User: The target is a bacterial DUF4258 domain-containing protein: MREVPNQIISLVKDHQVLFSAKARHQLDTGIFDSDDLIHSVLYGQVVKKERDEERAFHYKYTIIGPARSGITIYSCGKIVNLLEKAYFIITFHETR

The starting binder is a nanobody, numbered sequentially along its chain: EVQLVESGGGLVQAGGSLRLSCVASGITRQQKNSAWYRQPPGNERDWVATIYGDFAFYADSVKGRFTVSRDNAKNTLYLQMNSLEPEDTATYYCWDVKKNIWGQGTLVTVSS

Co-folded model of the target and the binder:
């Protein structure tokens, strides 16, 4: 079982989500919007957890999950703590 | 040409179980990404479950009660529905994500 961590679920439910410039561009030009990415994390599963090279004891998560349409998305993200905690989506793409 | 045919619907009492099947026919490669939807009478289609490879995903309303699975040898997608409720009454459709094709649907009626 590869559950999405509860902290990520809480952040995503509270819409404390940020997007990289690349991810923002994909949302603006593609078939998925921010709600689809949120859905894919909420109902998704972790397929990879790897150390964040920029911060010790922090992790990046690769999550597969469904958009609202049921089309599955891979996303990569991490928890960040700027003015407040947020889940930062770095990249995403539709599954093959 | 690929066609999807749903079956296994019917009338069932609340608390009962049904297993829906979706058979893919025609010359096709194995499908990794398939989904079940349902359309309650007079309403829009709602997402129910998605399967991608070994991953299964469920809408909150069916999680714990429904199970999606696939038999690749038979090109058949299944939806096992347990603990059925009147709110599950709908026409159920399978959908092939990559080919963007739908089946004709199978009606499930759950009586109280």
């Amino acid at each position: 079982m590869r559950e999405v961590p509860n902290q990520i679920i809480s952040l995503v439910k509270d819409h404390q989500v940020l997007f990289s410039a690349k991810a923002r561009h994909q949302l603006d030009t593609g078939i998925f919007d921010s709600d689809d990415l949120i859905h894919s994390v909420l109902y998704g599963q972790v397929v990879k957890k790897e150390r964040d090279e920029e911060r010790a004891f922090h992790y990046k998560y690769t999550i597969i999950g469904p958009a609202r349409s049921g089309i599955t998305i891979y996303s990569c993200g991490k928890i960040v703590n700027l003015l407040e905690k947020a889940y930062f989506i770095i990249t995403f793409h539709e599954t093959r | 040409e690929v066609q999807l045919v749903e079956s296994g619907g019917g009338l069932v009492q609340a608390g009962g179980s049904l297993r829906l099947s979706c058979v893919a026919s025609g010359i096709t490669r194995q499908q990794k990404n398939s989904a079940w939807y349902r359309q309650p009478p007079g309403n829009e289609r709602d997402w129910v479950a998605t399967i991608y490879g070994d991953f299964a995903f469920y809408a909150d309303s069916v999680k714990g009660r429904f199970t999606v699975s696939r038999d690749n040898a038979k090109n058949t997608l299944y939806l096992q529905m347990n603990s059925l409720e009147p709110e599950d009454t709908a026409t159920y459709y399978c959908w092939d994500v990559k080919k963007n094709i739908w089946g004709q649907g199978t009606l499930v009626t759950v009586s109280s």

Expert: Every structure and binding outcome here is a computed prediction, with no experiment behind it.

User: I'm deciding whether to order the Y52K variant. Is it predicted to bind better or worse than the starting binder?

Expert: Far worse; predicted binding drops sharply. The binder's Tyr52, in CDR2, rests against the target's Ile64 and Thr95, whereas the lysine variant finds no reliable pose. A flexible, charged chain probably substitutes poorly for a ring beside isoleucine. The starting binder remains the running best.

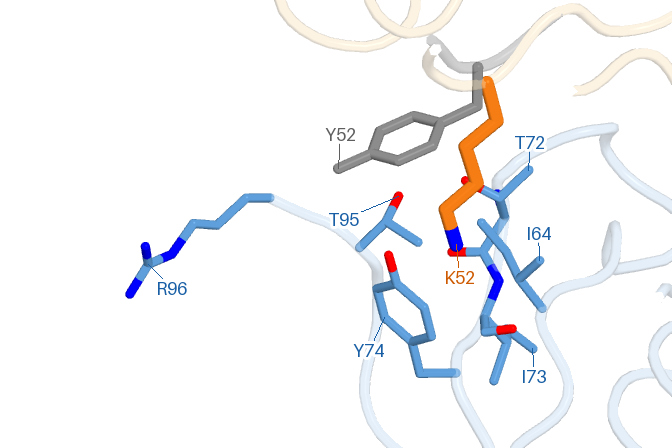
Y52K overlaid on the earlier pose near target Ile64 and Thr95, with the old side chain gray, the new one orange and target residues blue. Throughout, dashed lines are the polar contacts of just the one model drawn; the text follows the consensus of the predictions, so the two can differ.

User: How does F57L stack up against the running best?

Expert: Far behind it in predicted binding. The binder's Phe57, also in CDR2, lies across target Gly44, Gln45, Ile64, Gly65, Pro66 and Thr72. With leucine, no dependable complex emerges. Glycines leave backbone exposed, which a flat ring plausibly covers better than a branched chain.

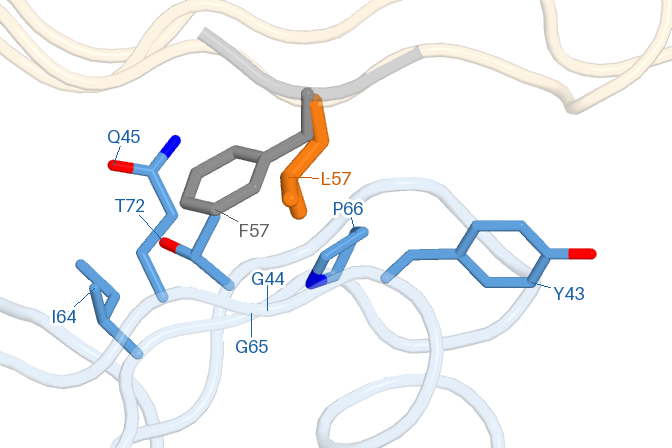
F57L overlaid on the earlier pose near target Gly44, Gly65 and Pro66.

User: Does combining Y52L and F57L improve or worsen predicted binding?

Expert: It worsens it greatly. Both rings that meet the target's Ile64 are gone, and the binder's placement becomes uncertain. F57L alone is already a large setback, so this step says little about leucine at 52.

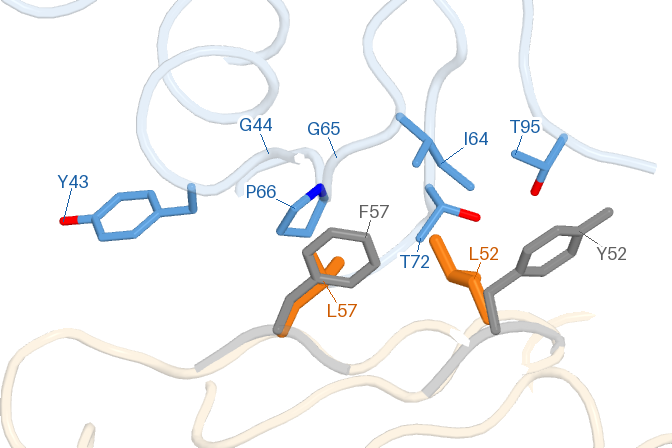
Y52L and F57L overlaid on the earlier pose near target Ile64, Pro66 and Thr95.

User: Tell me whether K98R gains or loses predicted affinity.

Expert: Neither; it is about unchanged. In CDR3, the binder's Lys98 leans on target Arg96, while arginine forms a salt bridge with target Glu94 instead. The exchange apparently brings no net benefit, and Lys98 stays.

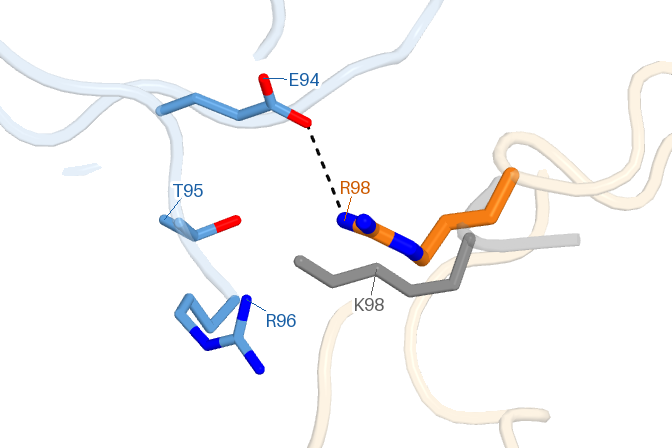
K98R beside target Glu94 and Arg96.

User: What does Y52N do to binding?

Expert: Nothing notable; predicted binding holds steady. Tyrosine's packing against target Ile64 and Thr95 gives way to hydrogen bonds from asparagine to target Thr72 and Thr95. These seem to compensate, so a ring is not essential here. With no gain, the running best keeps Tyr52.

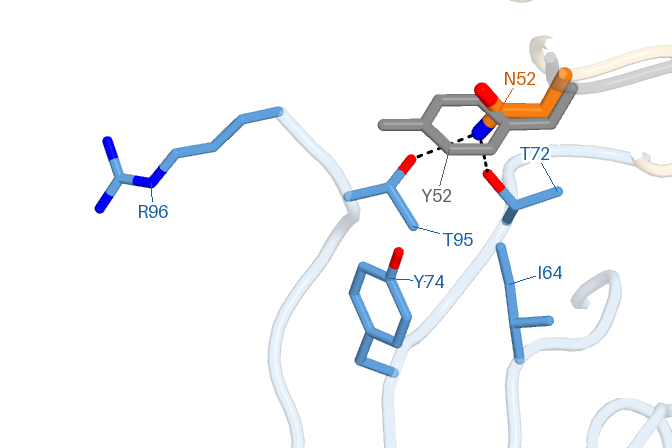
Y52N near target Ile64, Thr72 and Thr95.

User: Would Y52A bind better or worse than the running best?

Expert: Worse; predicted binding drops, and the pose is no longer trustworthy. Alanine's methyl group offers neither tyrosine's broad packing nor asparagine's hydrogen bonds, suggesting that this position needs one or the other.

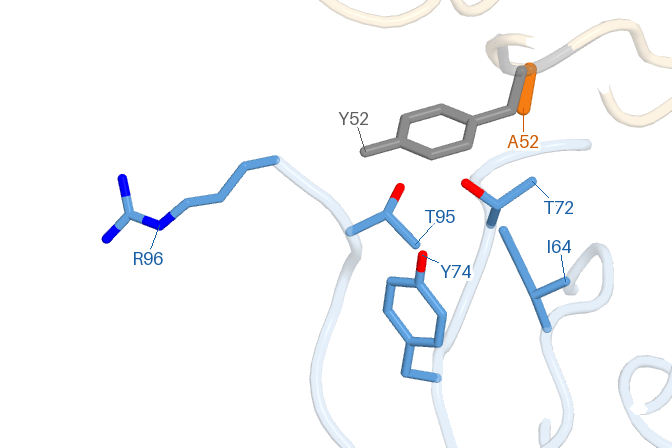
Y52A near target Ile64, Thr72 and Thr95.

User: Where does F57S stand against the running best?

Expert: Far behind it, by prediction. The model cannot settle on a placement for this variant. Serine is small and polar, and would probably leave bare the target surface that phenylalanine covers around Gly65 and Pro66.

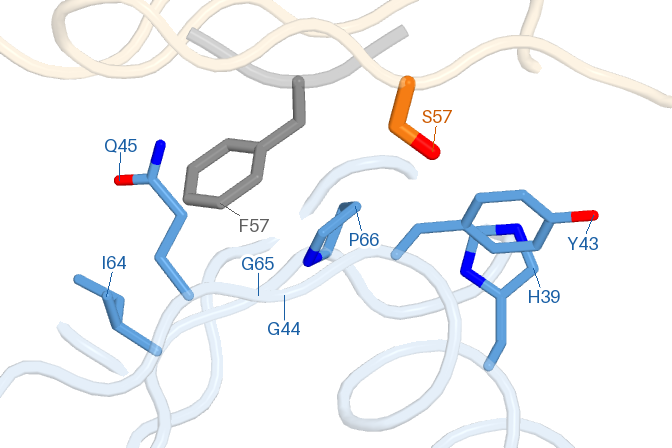
F57S near target Gly44, Gly65 and Pro66.

User: Can you tell me whether F55N with F57L improves or worsens binding?

Expert: The pair is predicted to worsen it severely. The binder's Phe55, in CDR2, normally sits against target Gln45, Val47 and Ile64, but this variant has no convincing pose. F57L could account for that by itself, leaving asparagine's effect unknown.

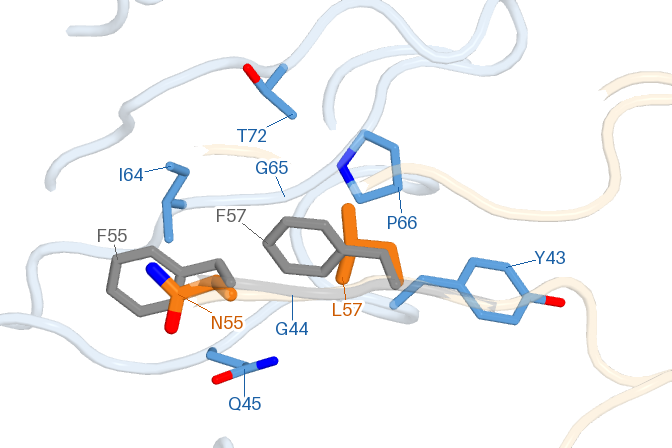
F55N and F57L overlaid on the earlier pose near target Gln45, Ile64 and Pro66.

User: Does F55L gain or lose affinity?

Expert: It gains predicted affinity. Leucine keeps the contact with target Ile64, gives up Gln45 and Val47, and picks up Met1. A smaller hydrophobic side chain may fit more comfortably between these nonpolar partners. The F55L variant becomes the running best.

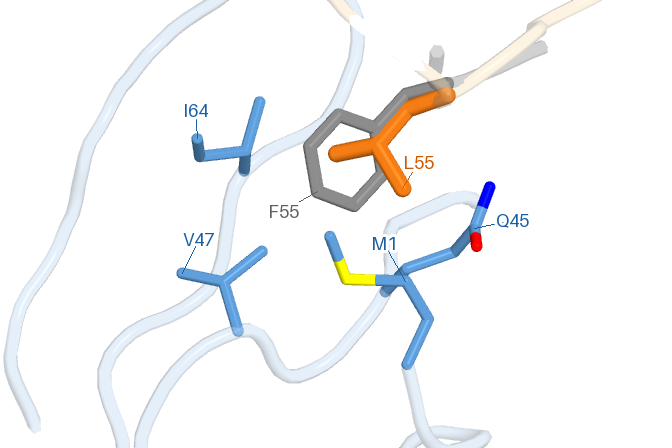
F55L among target Met1, Gln45, Val47 and Ile64.

User: What does V97H do to binding?

Expert: It strengthens predicted binding. In the running best, Val97 of CDR3 only grazes target Glu94. Histidine hydrogen-bonds to that glutamate, which valine's side chain cannot do, and rests against target Arg96. The binder's Asn33, in CDR1, also switches its hydrogen bond from target Thr72 to the backbone of Arg96. A polar ring seems well suited to this charged end of the target, and His97 is carried forward with Leu55.

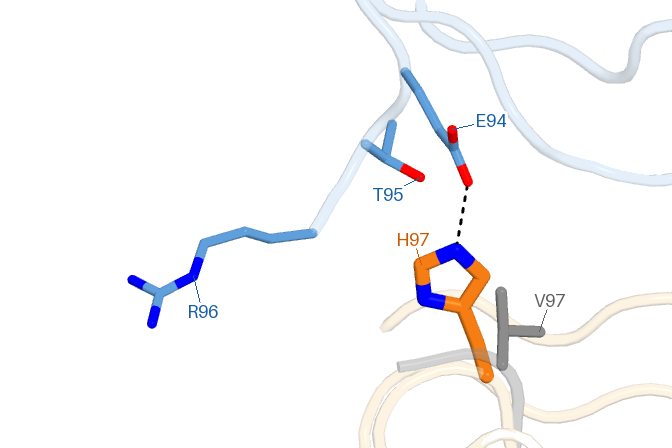
V97H beside target Glu94 and Arg96.

User: I'm considering L55W together with H97N. Would that bind better or worse?

Expert: Much worse; predicted binding falls and no reliable pose remains. Tryptophan may crowd the space leucine occupies by target Met1 and Ile64, and asparagine may not reproduce histidine's contacts with target Glu94 and Arg96. Neither replacement is tested alone, so their effects cannot be separated.

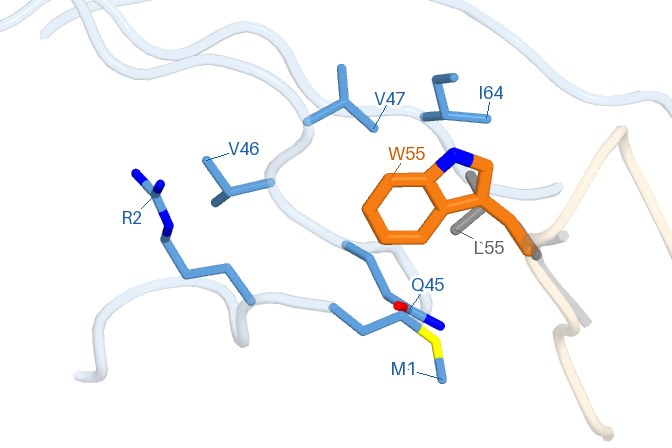
L55W near target Met1, Val47 and Ile64.

User: How does L55E compare with the running best?

Expert: It falls far behind in the predictions, with the binder's position left unresolved. Glutamate would put a negative charge where leucine touches target Met1 and Ile64. Since phenylalanine also works here, the site probably calls for a nonpolar side chain.

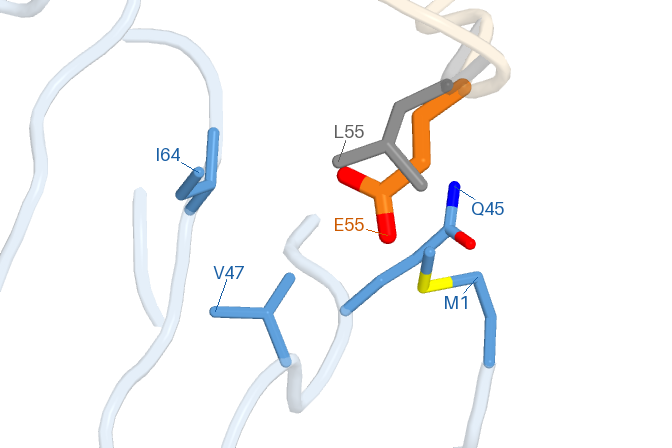
L55E overlaid on the earlier pose near target Met1 and Ile64.

User: Does K98R with N100K improve or worsen binding?

Expert: It improves predicted binding. In CDR3, Asn100 has no consistent target contact, whereas Lys100 forms a salt bridge with target Glu94. Position 98 now makes no lasting contact as either lysine or arginine. Elsewhere, the binder's His97 gains packing against target Ile71, and its framework Asp60 stops packing against target Tyr43.

The new charge pair is a plausible explanation, especially as K98R is neutral in the starting binder, but N100K is never tested alone. Both replacements join the running best.

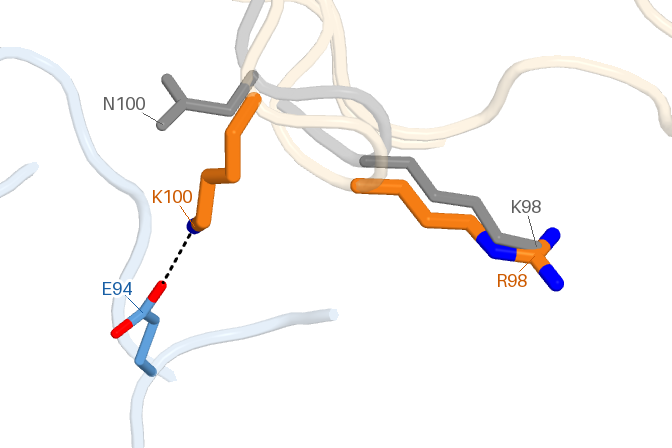
K98R and N100K with target Glu94.

User: Tell me whether F57Y gains or loses affinity.

Expert: It loses a great deal of predicted affinity, and its docking is uncertain. Tyrosine adds only a hydroxyl to the ring lying over target Gly44, Gly65 and Pro66. There may be no room or hydrogen-bond partner for it. Taken with leucine and serine, this suggests a close fit to phenylalanine itself.

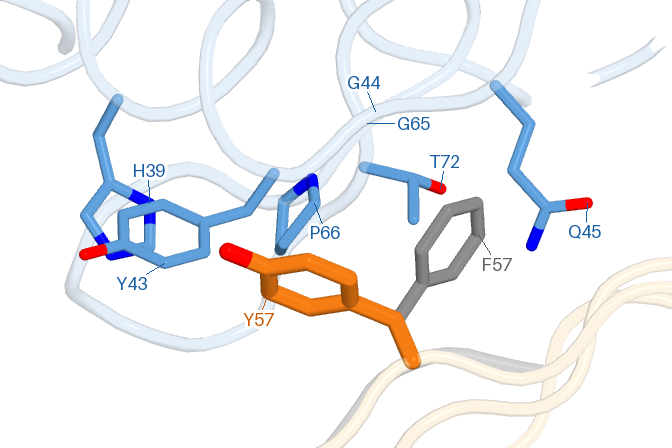
F57Y overlaid on the earlier pose near target Gly44, Gly65 and Pro66.

User: What does D54E do to binding?

Expert: Very little, according to the prediction. The binder's Asp54, in CDR2, forms a salt bridge with target Arg2, while the longer glutamate holds no stable contact. That bridge appears dispensable, perhaps because the target's N-terminus is mobile. The running best retains Asp54.

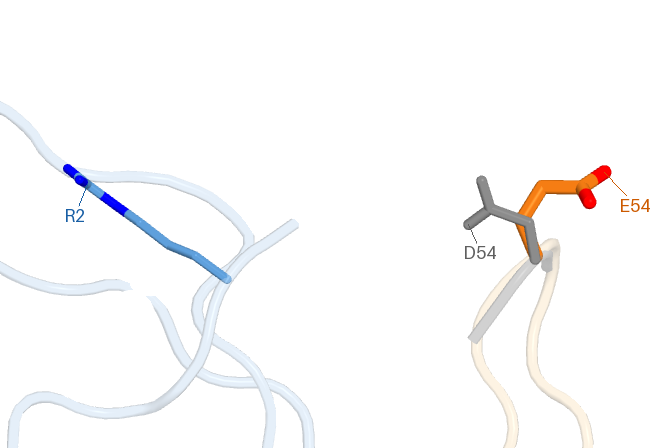
D54E beside target Arg2.

User: If I order T50N with D54N, should I expect better or worse binding?

Expert: Far worse; predicted binding drops steeply. At position 50 in CDR2, asparagine preserves threonine's hydrogen bond to the backbone of target Gly70. Asn54 loses the salt bridge with target Arg2 and merely brushes Met1, while the binder's Asp60 regains packing against target Tyr43.

These contacts do not explain so large a drop, since D54E also loses the bridge at no evident cost. Asparagine's shape at 50 or the missing charge at 54 could matter, but neither is isolated. Both replacements are left out.

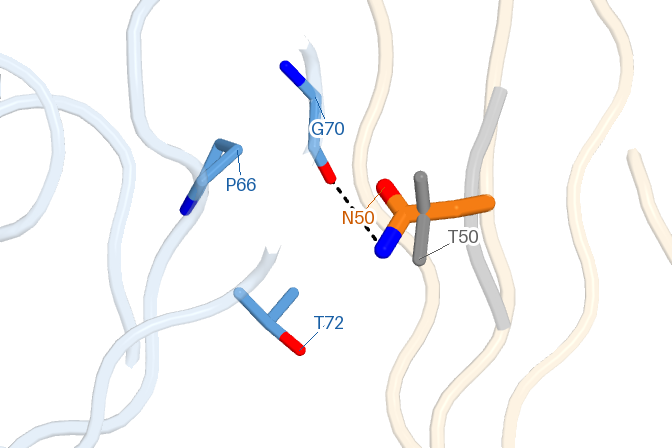
T50N near target Pro66, Gly70 and Thr72.

User: Which design comes out best overall?

Expert: The one carrying F55L, V97H, K98R and N100K. It has a confidently modelled interface and is predicted to bind far better than the starting binder.

Its sequence is: EVQLVESGGGLVQAGGSLRLSCVASGITRQQKNSAWYRQPPGNERDWVATIYGDLAFYADSVKGRFTVSRDNAKNTLYLQMNSLEPEDTATYYCWDHRKKIWGQGTLVTVSS

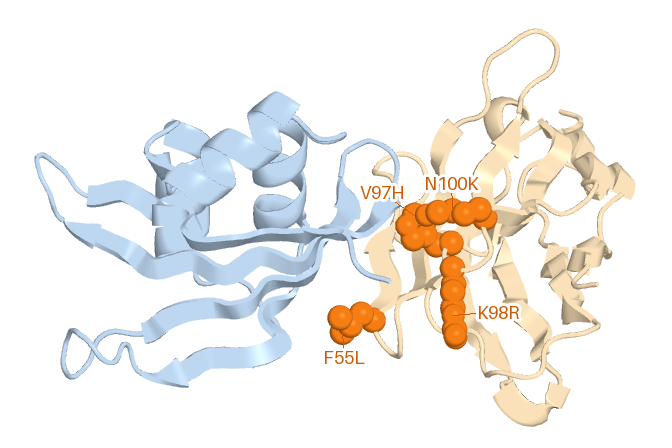
The whole final complex, with the target pale blue, the binder pale orange and the side chains that differ from the start as orange spheres.

User: What does this target want from a binder?

Expert: The predictions favor a close-fitting CDR2 over the target strands around Ile64. Binder position 57 needs phenylalanine, as leucine, serine and tyrosine all fare much worse. Position 55 favors a moderately sized hydrophobic residue, with leucine ahead of phenylalanine and glutamate to be avoided. Position 52 accepts tyrosine for packing or asparagine for hydrogen bonding, but does poorly with alanine or lysine.

In CDR3, the predictions favor partners for target Glu94: histidine at 97 and probably lysine at 100. Position 98 accepts lysine or arginine, and position 54 accepts aspartate or glutamate.

The modelled interface also rests on the binder's Tyr37 and Thr50, which hydrogen-bond to the backbone of target Ser69 and Gly70, and its Trp47, which lies against that loop and Pro66. Binder Ala56 makes a backbone hydrogen bond with target Gln45, and binder Asn33 hydrogen-bonds to target Thr95 and the backbone of Arg96. None of these binder positions is varied alone, so keeping them is the cautious choice. The predictions also argue against pairing T50N with D54N, or L55W with H97N.